# Designing a nanobody against a Thermincola heavy metal transport/detoxification protein

The target is a heavy metal transport/detoxification protein from Thermincola, possibly a single domain of it.

Target sequence: MCECCANHAKKHEDHIHVQGVNCGHCVNAIEKALADMPGINGLEHLAEANQLKISFDARLVDVAKLTEIITGLGYNVA

Starting nanobody (VHH): QVQLVESGGGLVQAGGSLRLSCAASGRTDSINSMGWFRQAPGKEREFVAAISWSSGIAYYADSVKGRFTISRDNAKNTVYLQMNSLKPEDTAVYYCAALPRNYIISRTDEYYDYWGQGTQVTVSS

Modelled complex:
């Protein structure tokens, strides 16, 4: 396997899943909390699982701190 | 299925302003957010700004925060990028892009399914 793309940005990407998300537009508090946070790459609603998938750059975002923000808003993280 | 058309690019002096527009047409009920990316010659395409279709919450790259403002007009299916205090390093082709409905927002170009043809912005010193 050739790693000629060793500088590929996605190799540092990690994810967490927020539970109990029954609709994608019901997460405005999470959006607001993360909008100014560097390293948050995206938010995807996984409708079949009732989850919000948060993608982030692990070099920039401490997962423990991200989890504290989400649980502080009243959500559970898997 | 979705067409995106950018306008408003051009040549401007450093410190000046431009306003970009991106009109969406076609199956616009299949998208959930729209945004702007830019690519300078010899550089990778980079995120500029995006706005969530339903919430109106805006997201910015650090390099443009405080200078650029993204907004939308729901009735026209159009997003705008107001670019103030322009610098020569803002010179690039600016692309409008749209996310399908399952993605609320993304700062990476990977999940954007729909792209415009691009509009050139040149900032001279």

Numbering runs sequentially along each chain. The target's site has a helical side, including N28, E31, K32 and A35, with H25 in a nearby loop, and a strand running from N41 to H45. In the starting design, the nanobody's CDR2 loop faces the helix, while CDR3 pairs with the strand through backbone hydrogen bonds. All structures and binding outcomes here are predictions, with no experimental measurements behind them.

Each step makes substitutions in the baseline, the best nanobody so far.

1. What does S55G/Y103G do? Computed binding goes down sharply. In the baseline, binder S55 hydrogen-bonds to target E31, and binder Y103 rests against target E44. The variant cannot be placed reliably on the target. Glycine removes both side chains and may loosen both loops, but the two effects cannot be separated.

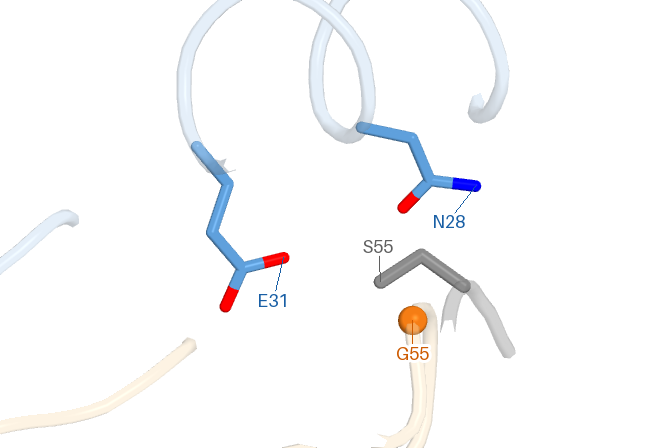
S55G is shown near target N28 and E31, with the old side chain gray, the new one orange and target residues blue. Dashes in these pictures mark polar contacts in a single prediction; the text counts only contacts that most of the models share.

2. How does Y59T fare? It is strongly disfavored by the calculation. Binder Y59 hydrogen-bonds to target E31 and lies against both E31 and A35; with threonine, no dependable binding mode emerges. Threonine also has a hydroxyl, so the tyrosine's reach and ring surface are probably what matter.

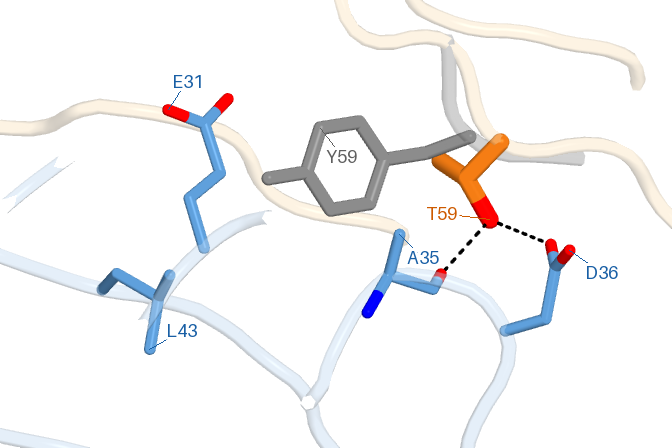
Y59T is shown with target E31, A35, D36 and L43.

3. What follows from I57V/I105V? Predicted affinity is essentially unchanged, and the baseline stays. Binder V57 still meets target E31 and K32 but no longer reaches N28. Binder V105 keeps the isoleucine's backbone hydrogen bond and packing with target L43. Losing a carbon at each position appears tolerable.

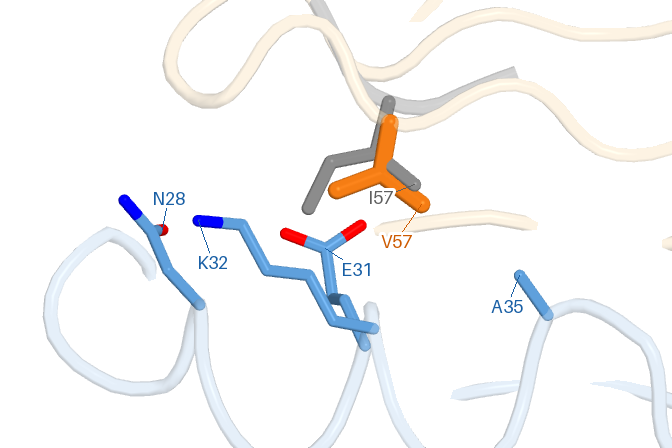
I57V is shown with target N28, E31, K32 and A35.

4. What is the effect of I104M/R107K? Predicted affinity falls steeply. Binder I104 sits against target G24, E31 and L43 and pairs with the L43 backbone. Binder R107 hydrogen-bonds to the backbone of target A35, I40 and N41. The variant has no trustworthy placement. Hydrophobicity and charge are conserved, so the branched shape of isoleucine, the guanidinium of arginine, or both may matter.

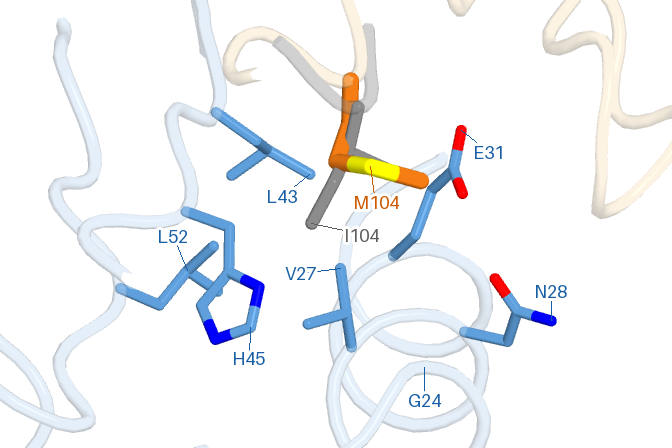
I104M is shown among target residues including G24, V27, E31 and L43.

5. How does Y59K/N102Q/Y103A/Y111W compare? It comes out far behind in the prediction. In the baseline, binder Y59 engages the target helix, binder N102 and Y103 meet target E44, and binder Y111 has no lasting contact. The new complex is too uncertain to read. Losing Y59 could be enough, given step 2, although the other substitutions may contribute.

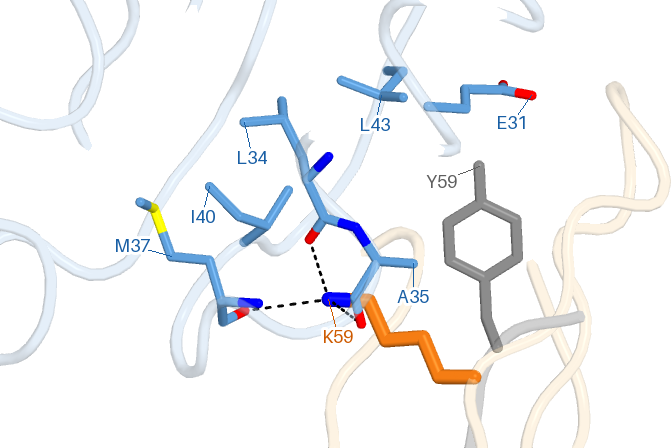
Y59K is shown near target residues including E31, A35 and L43.

6. What happens with I105V/E110K? The predicted effect is negative. Binder E110 forms a salt bridge with target K10, whereas lysine makes no stable contact and brings a like charge. Binder V105 keeps its contacts with target L43, and binder I104 shifts from target G24 to V27. Since I105V is tolerated in step 3, the charge reversal is the likelier cause.

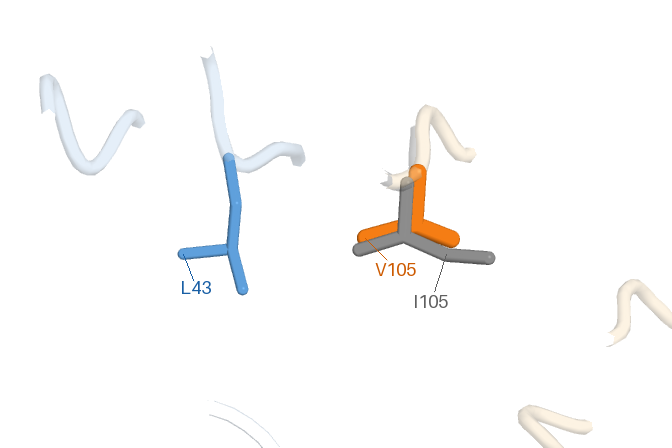
I105V is shown beside target L43.

7. Where does S52Y/I57W/Y59N/N102Y land? The calculation heavily disfavors it. In the baseline, binder S52, I57 and Y59 cluster around target E31, and binder N102 hydrogen-bonds to target E44 and H45. No reliable arrangement is found for the variant. Large rings may crowd the site, but the loss of Y59 is also a plausible explanation.

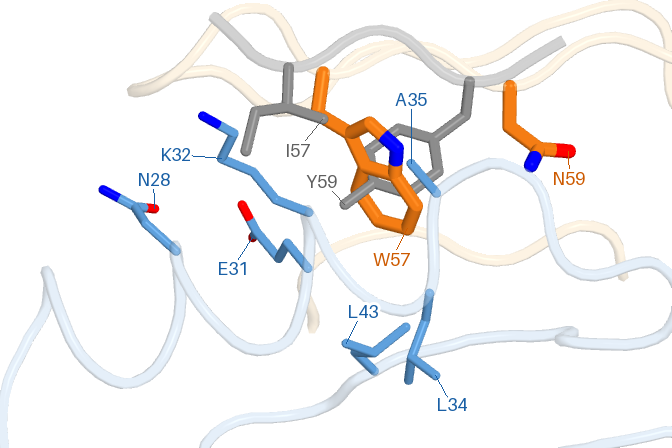
I57W/Y59N is shown with target residues including N28, E31, K32 and A35.

8. What comes of S54R/Y59I/Y103V/S106D? Computed binding drops a long way. Binder S54 only grazes target H25, while binder Y59, Y103 and S106 contact target E31, E44 and the N41 backbone, respectively. The variant's position is uncertain, so its contacts cannot be compared. Y59 is again replaced, leaving little to conclude about the other three substitutions.

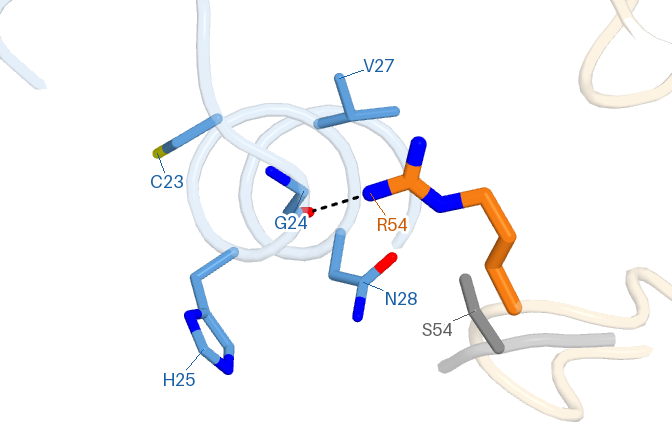
S54R is shown near target C23, G24, H25, V27 and N28.

9. What does I57K do? Predicted affinity falls. Binder I57 lies across target N28, E31 and K32, and the lysine variant settles into no convincing orientation. Lysine might pair with target E31, but it would also approach the positive K32. Valine's acceptability suggests that a compact, nonpolar side chain suits this spot.

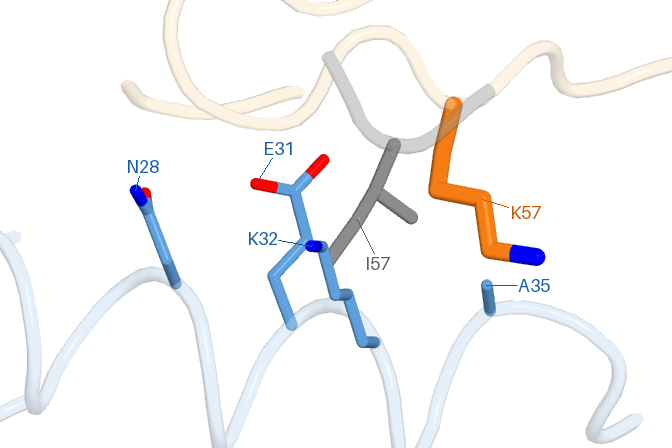
I57K is shown with target N28, E31, K32 and A35.

10. How does R107Y fare? The predicted effect is strongly negative. Binder R107 hydrogen-bonds to the target backbone at A35 and I40 and lies along N41, while the tyrosine variant cannot be positioned with confidence. A rigid ring probably cannot reproduce the fit of a long, flexible side chain tipped with hydrogen-bond donors.

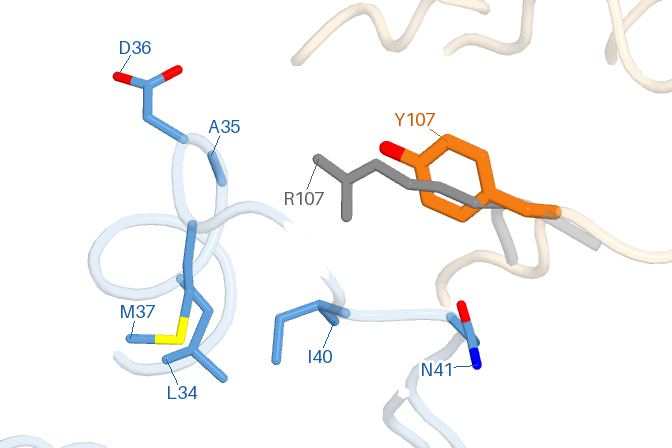
R107Y is shown near target residues including A35, I40 and N41.

11. What follows from N102D/Y103R/I104L/I105F? Computed binding goes down, so the starting design remains the baseline. Binder D102 loses the hydrogen bond to target E44, perhaps through charge repulsion, while binder R103 gains a salt bridge to that glutamate. Binder L104 trades target G24 and E31 for V27, and binder F105 moves its packing from target L43 to N41 and G42. Backbone pairing survives, and the net loss could conceal a helpful substitution.

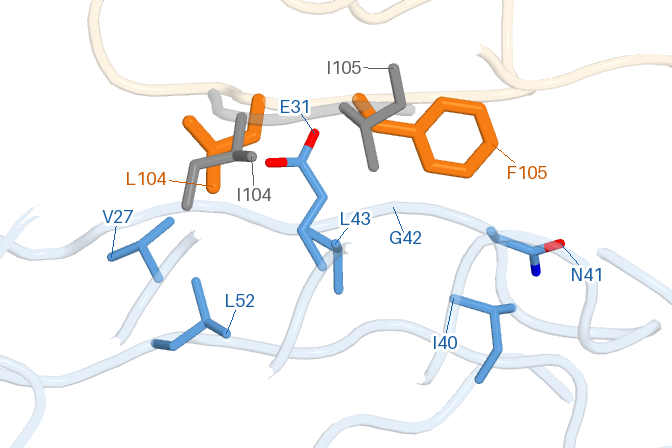
I104L/I105F is shown with target residues including V27, E31, N41, G42 and L43.

12. What is the effect of S52N/S54I/I57V/I105Y? Predicted affinity rises greatly, and all four substitutions enter the baseline. Where the serines made only glancing contact, binder N52 hydrogen-bonds to and presses against target E31, and binder I54 rests on target H25. Binder V57 keeps target E31 and K32. Binder Y105 retains the contacts with target L43, spreads over I40, N41 and G42, and hydrogen-bonds to the I40 backbone. In exchange, binder S106 loses its hydrogen bond to target N41, and binder R107 loses those to target A35 and I40. Fuller coverage of the site probably outweighs these losses, though no single substitution can take the credit.

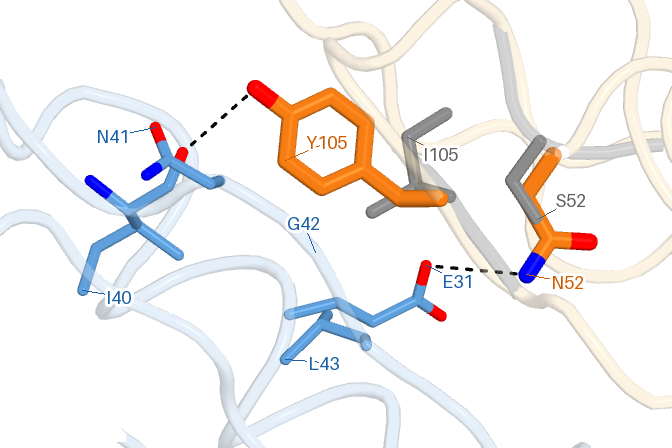
I105Y/S52N is shown with target E31, I40, N41, G42 and L43.

13. How does N102Q compare? The prediction puts it about level, and it is not carried forward. Both binder residues pair with the backbone of target H45. Glutamine adds a hydrogen bond to target E44, which asparagine lacks in this baseline, so an extra hydrogen bond need not raise computed binding.

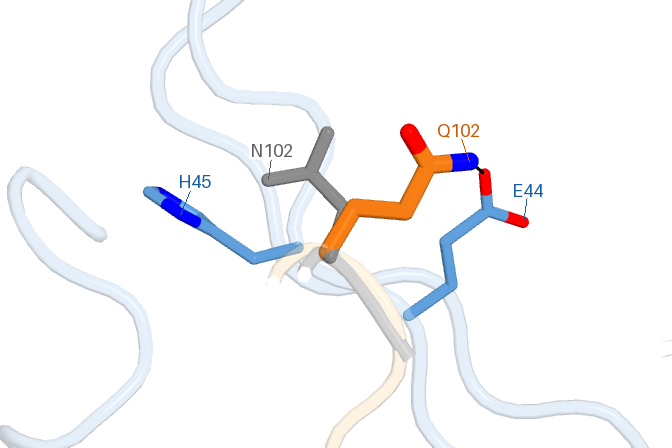
N102Q is shown beside target E44 and H45.

14. What happens with N52I/Y105L? The variant falls far behind in the prediction. Binder I52 touches target E31 but cannot hydrogen-bond through its side chain, and binder L105 keeps only the backbone pairing with target L43. Binder Y59 also loses its hydrogen bond to target E31. Binder R107 gives up packing against target N41 but regains its bonds to A35 and I40, and binder E110 forms its salt bridge with target K10. These gains apparently cannot replace the lost polar contacts and aromatic surface.

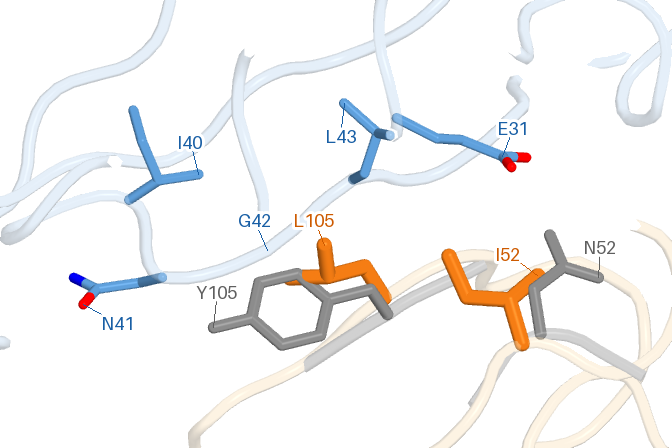
Y105L/N52I is shown with target E31, I40, N41, G42 and L43.

15. Where does S106G/T108M land? It is strongly disfavored by the calculation. In this baseline, binder S106 merely brushes target N41 and G42, and binder T108 has no persistent contact, yet the variant has no dependable placement. The contacts do not explain the result; glycine may make CDR3 too flexible.

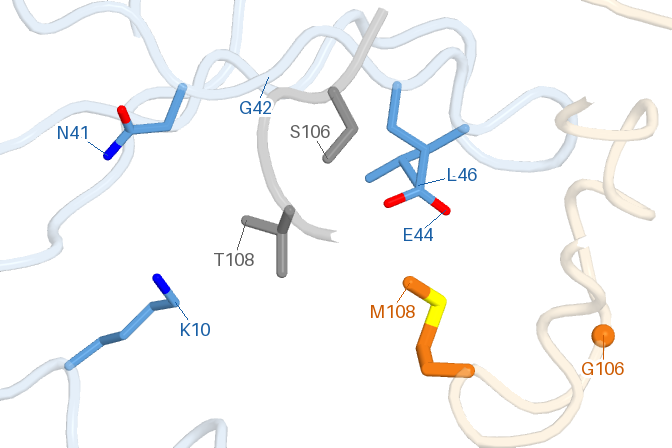
T108M/S106G is shown with the variant laid onto the earlier design's pose, near target K10, N41, G42, E44 and L46.

16. What does W53L do? Computed binding goes up, and L53 joins the baseline. Neither tryptophan nor leucine at this binder position touches the target consistently, so the contacts offer no explanation. An indirect effect on the neighboring binder residues N52 and I54 is possible.

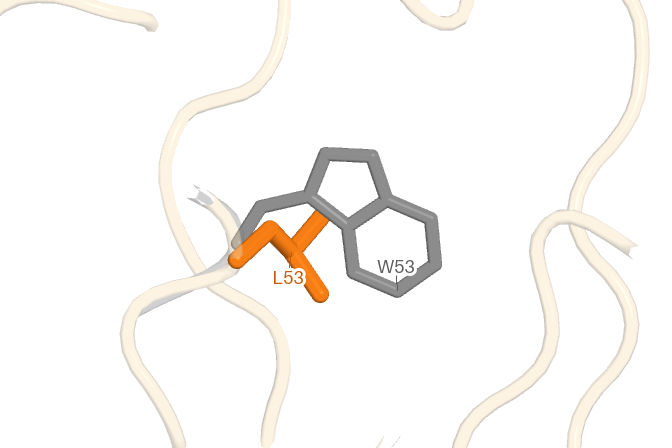
W53L is shown with no target residue close enough to draw.

17. What comes of N32D/Y103R? The predicted effect is positive, and both substitutions are carried forward. Binder R103 lies against target E44 as the tyrosine did, and adds a salt bridge. In CDR1, binder D32 now skims target H25, and binder N102 gains packing against target H45. The charge pair is a plausible source of the gain, but Y103R is not tested alone, and it also appears in the disfavored variant of step 11.

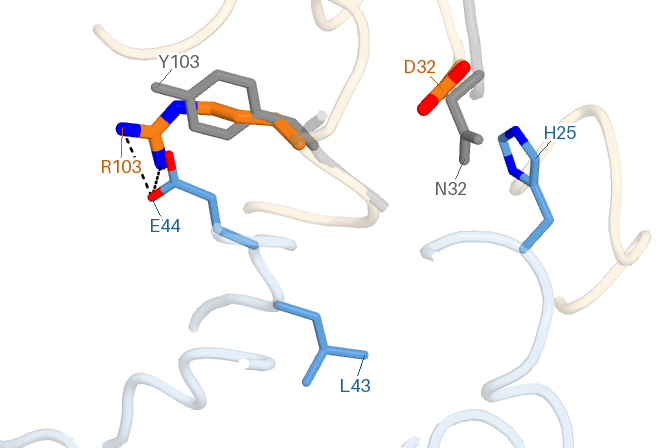
Y103R/N32D is shown with target H25, L43 and E44.

18. How does R103N/Y111W fare? Predicted affinity falls, and the baseline stays. Binder N103 loses the salt bridge and only grazes target L43 and E44. Binder W111 gains just a faint contact with target E44. The result fits a preference for a long, positive side chain at 103, though the tryptophan may share responsibility.

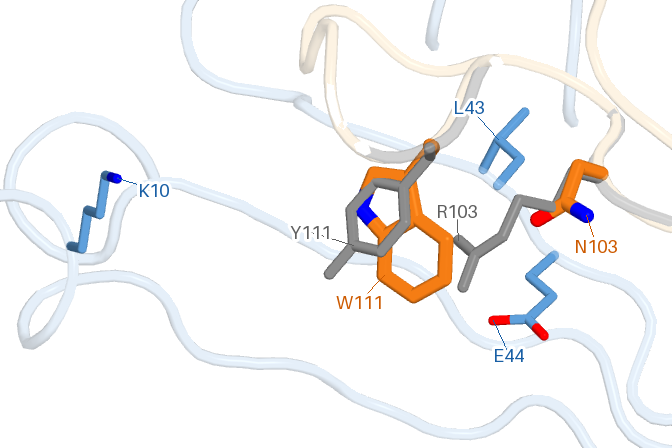
R103N/Y111W is shown with target K10, L43 and E44.

The best design overall is the baseline from step 17, carrying N32D/S52N/W53L/S54I/I57V/Y103R/I105Y. It comes out far ahead of the starting design in the prediction, with a confidently modelled interface.

Final nanobody: QVQLVESGGGLVQAGGSLRLSCAASGRTDSIDSMGWFRQAPGKEREFVAAINLISGVAYYADSVKGRFTISRDNAKNTVYLQMNSLKPEDTAVYYCAALPRNRIYSRTDEYYDYWGQGTQVTVSS

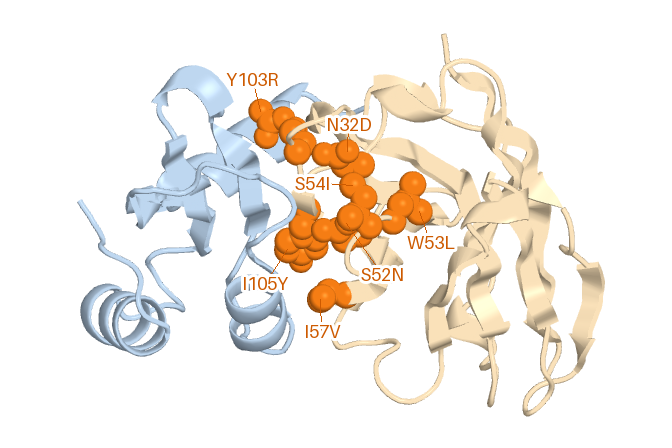
The whole final complex is shown with the target pale blue, the binder pale orange and side chains that differ from the start as orange spheres.

The predictions favor a binder that holds both the helix and the strand. On the helical side, they favor hydrogen-bond donors around target E31, supplied by binder N52, S55 and Y59, with Y59 also covering target A35. Branched nonpolar residues suit binder 54, against target H25, and binder 57, against target E31 and K32.

Along the strand, they favor CDR3 backbone pairing with target N41, L43 and H45. The preferred binder has a neutral amide at 102, arginine at 103 facing target E44, isoleucine at 104 against target L43, tyrosine at 105 covering target I40 to L43, and arginine at 107.

The clearest things to avoid in the binder are threonine in place of Y59, tyrosine in place of R107 and lysine at 57. Combined substitutions also caution against glycines in the contact loops, a positive charge at 110, and aliphatic replacements for N52 and Y105 together.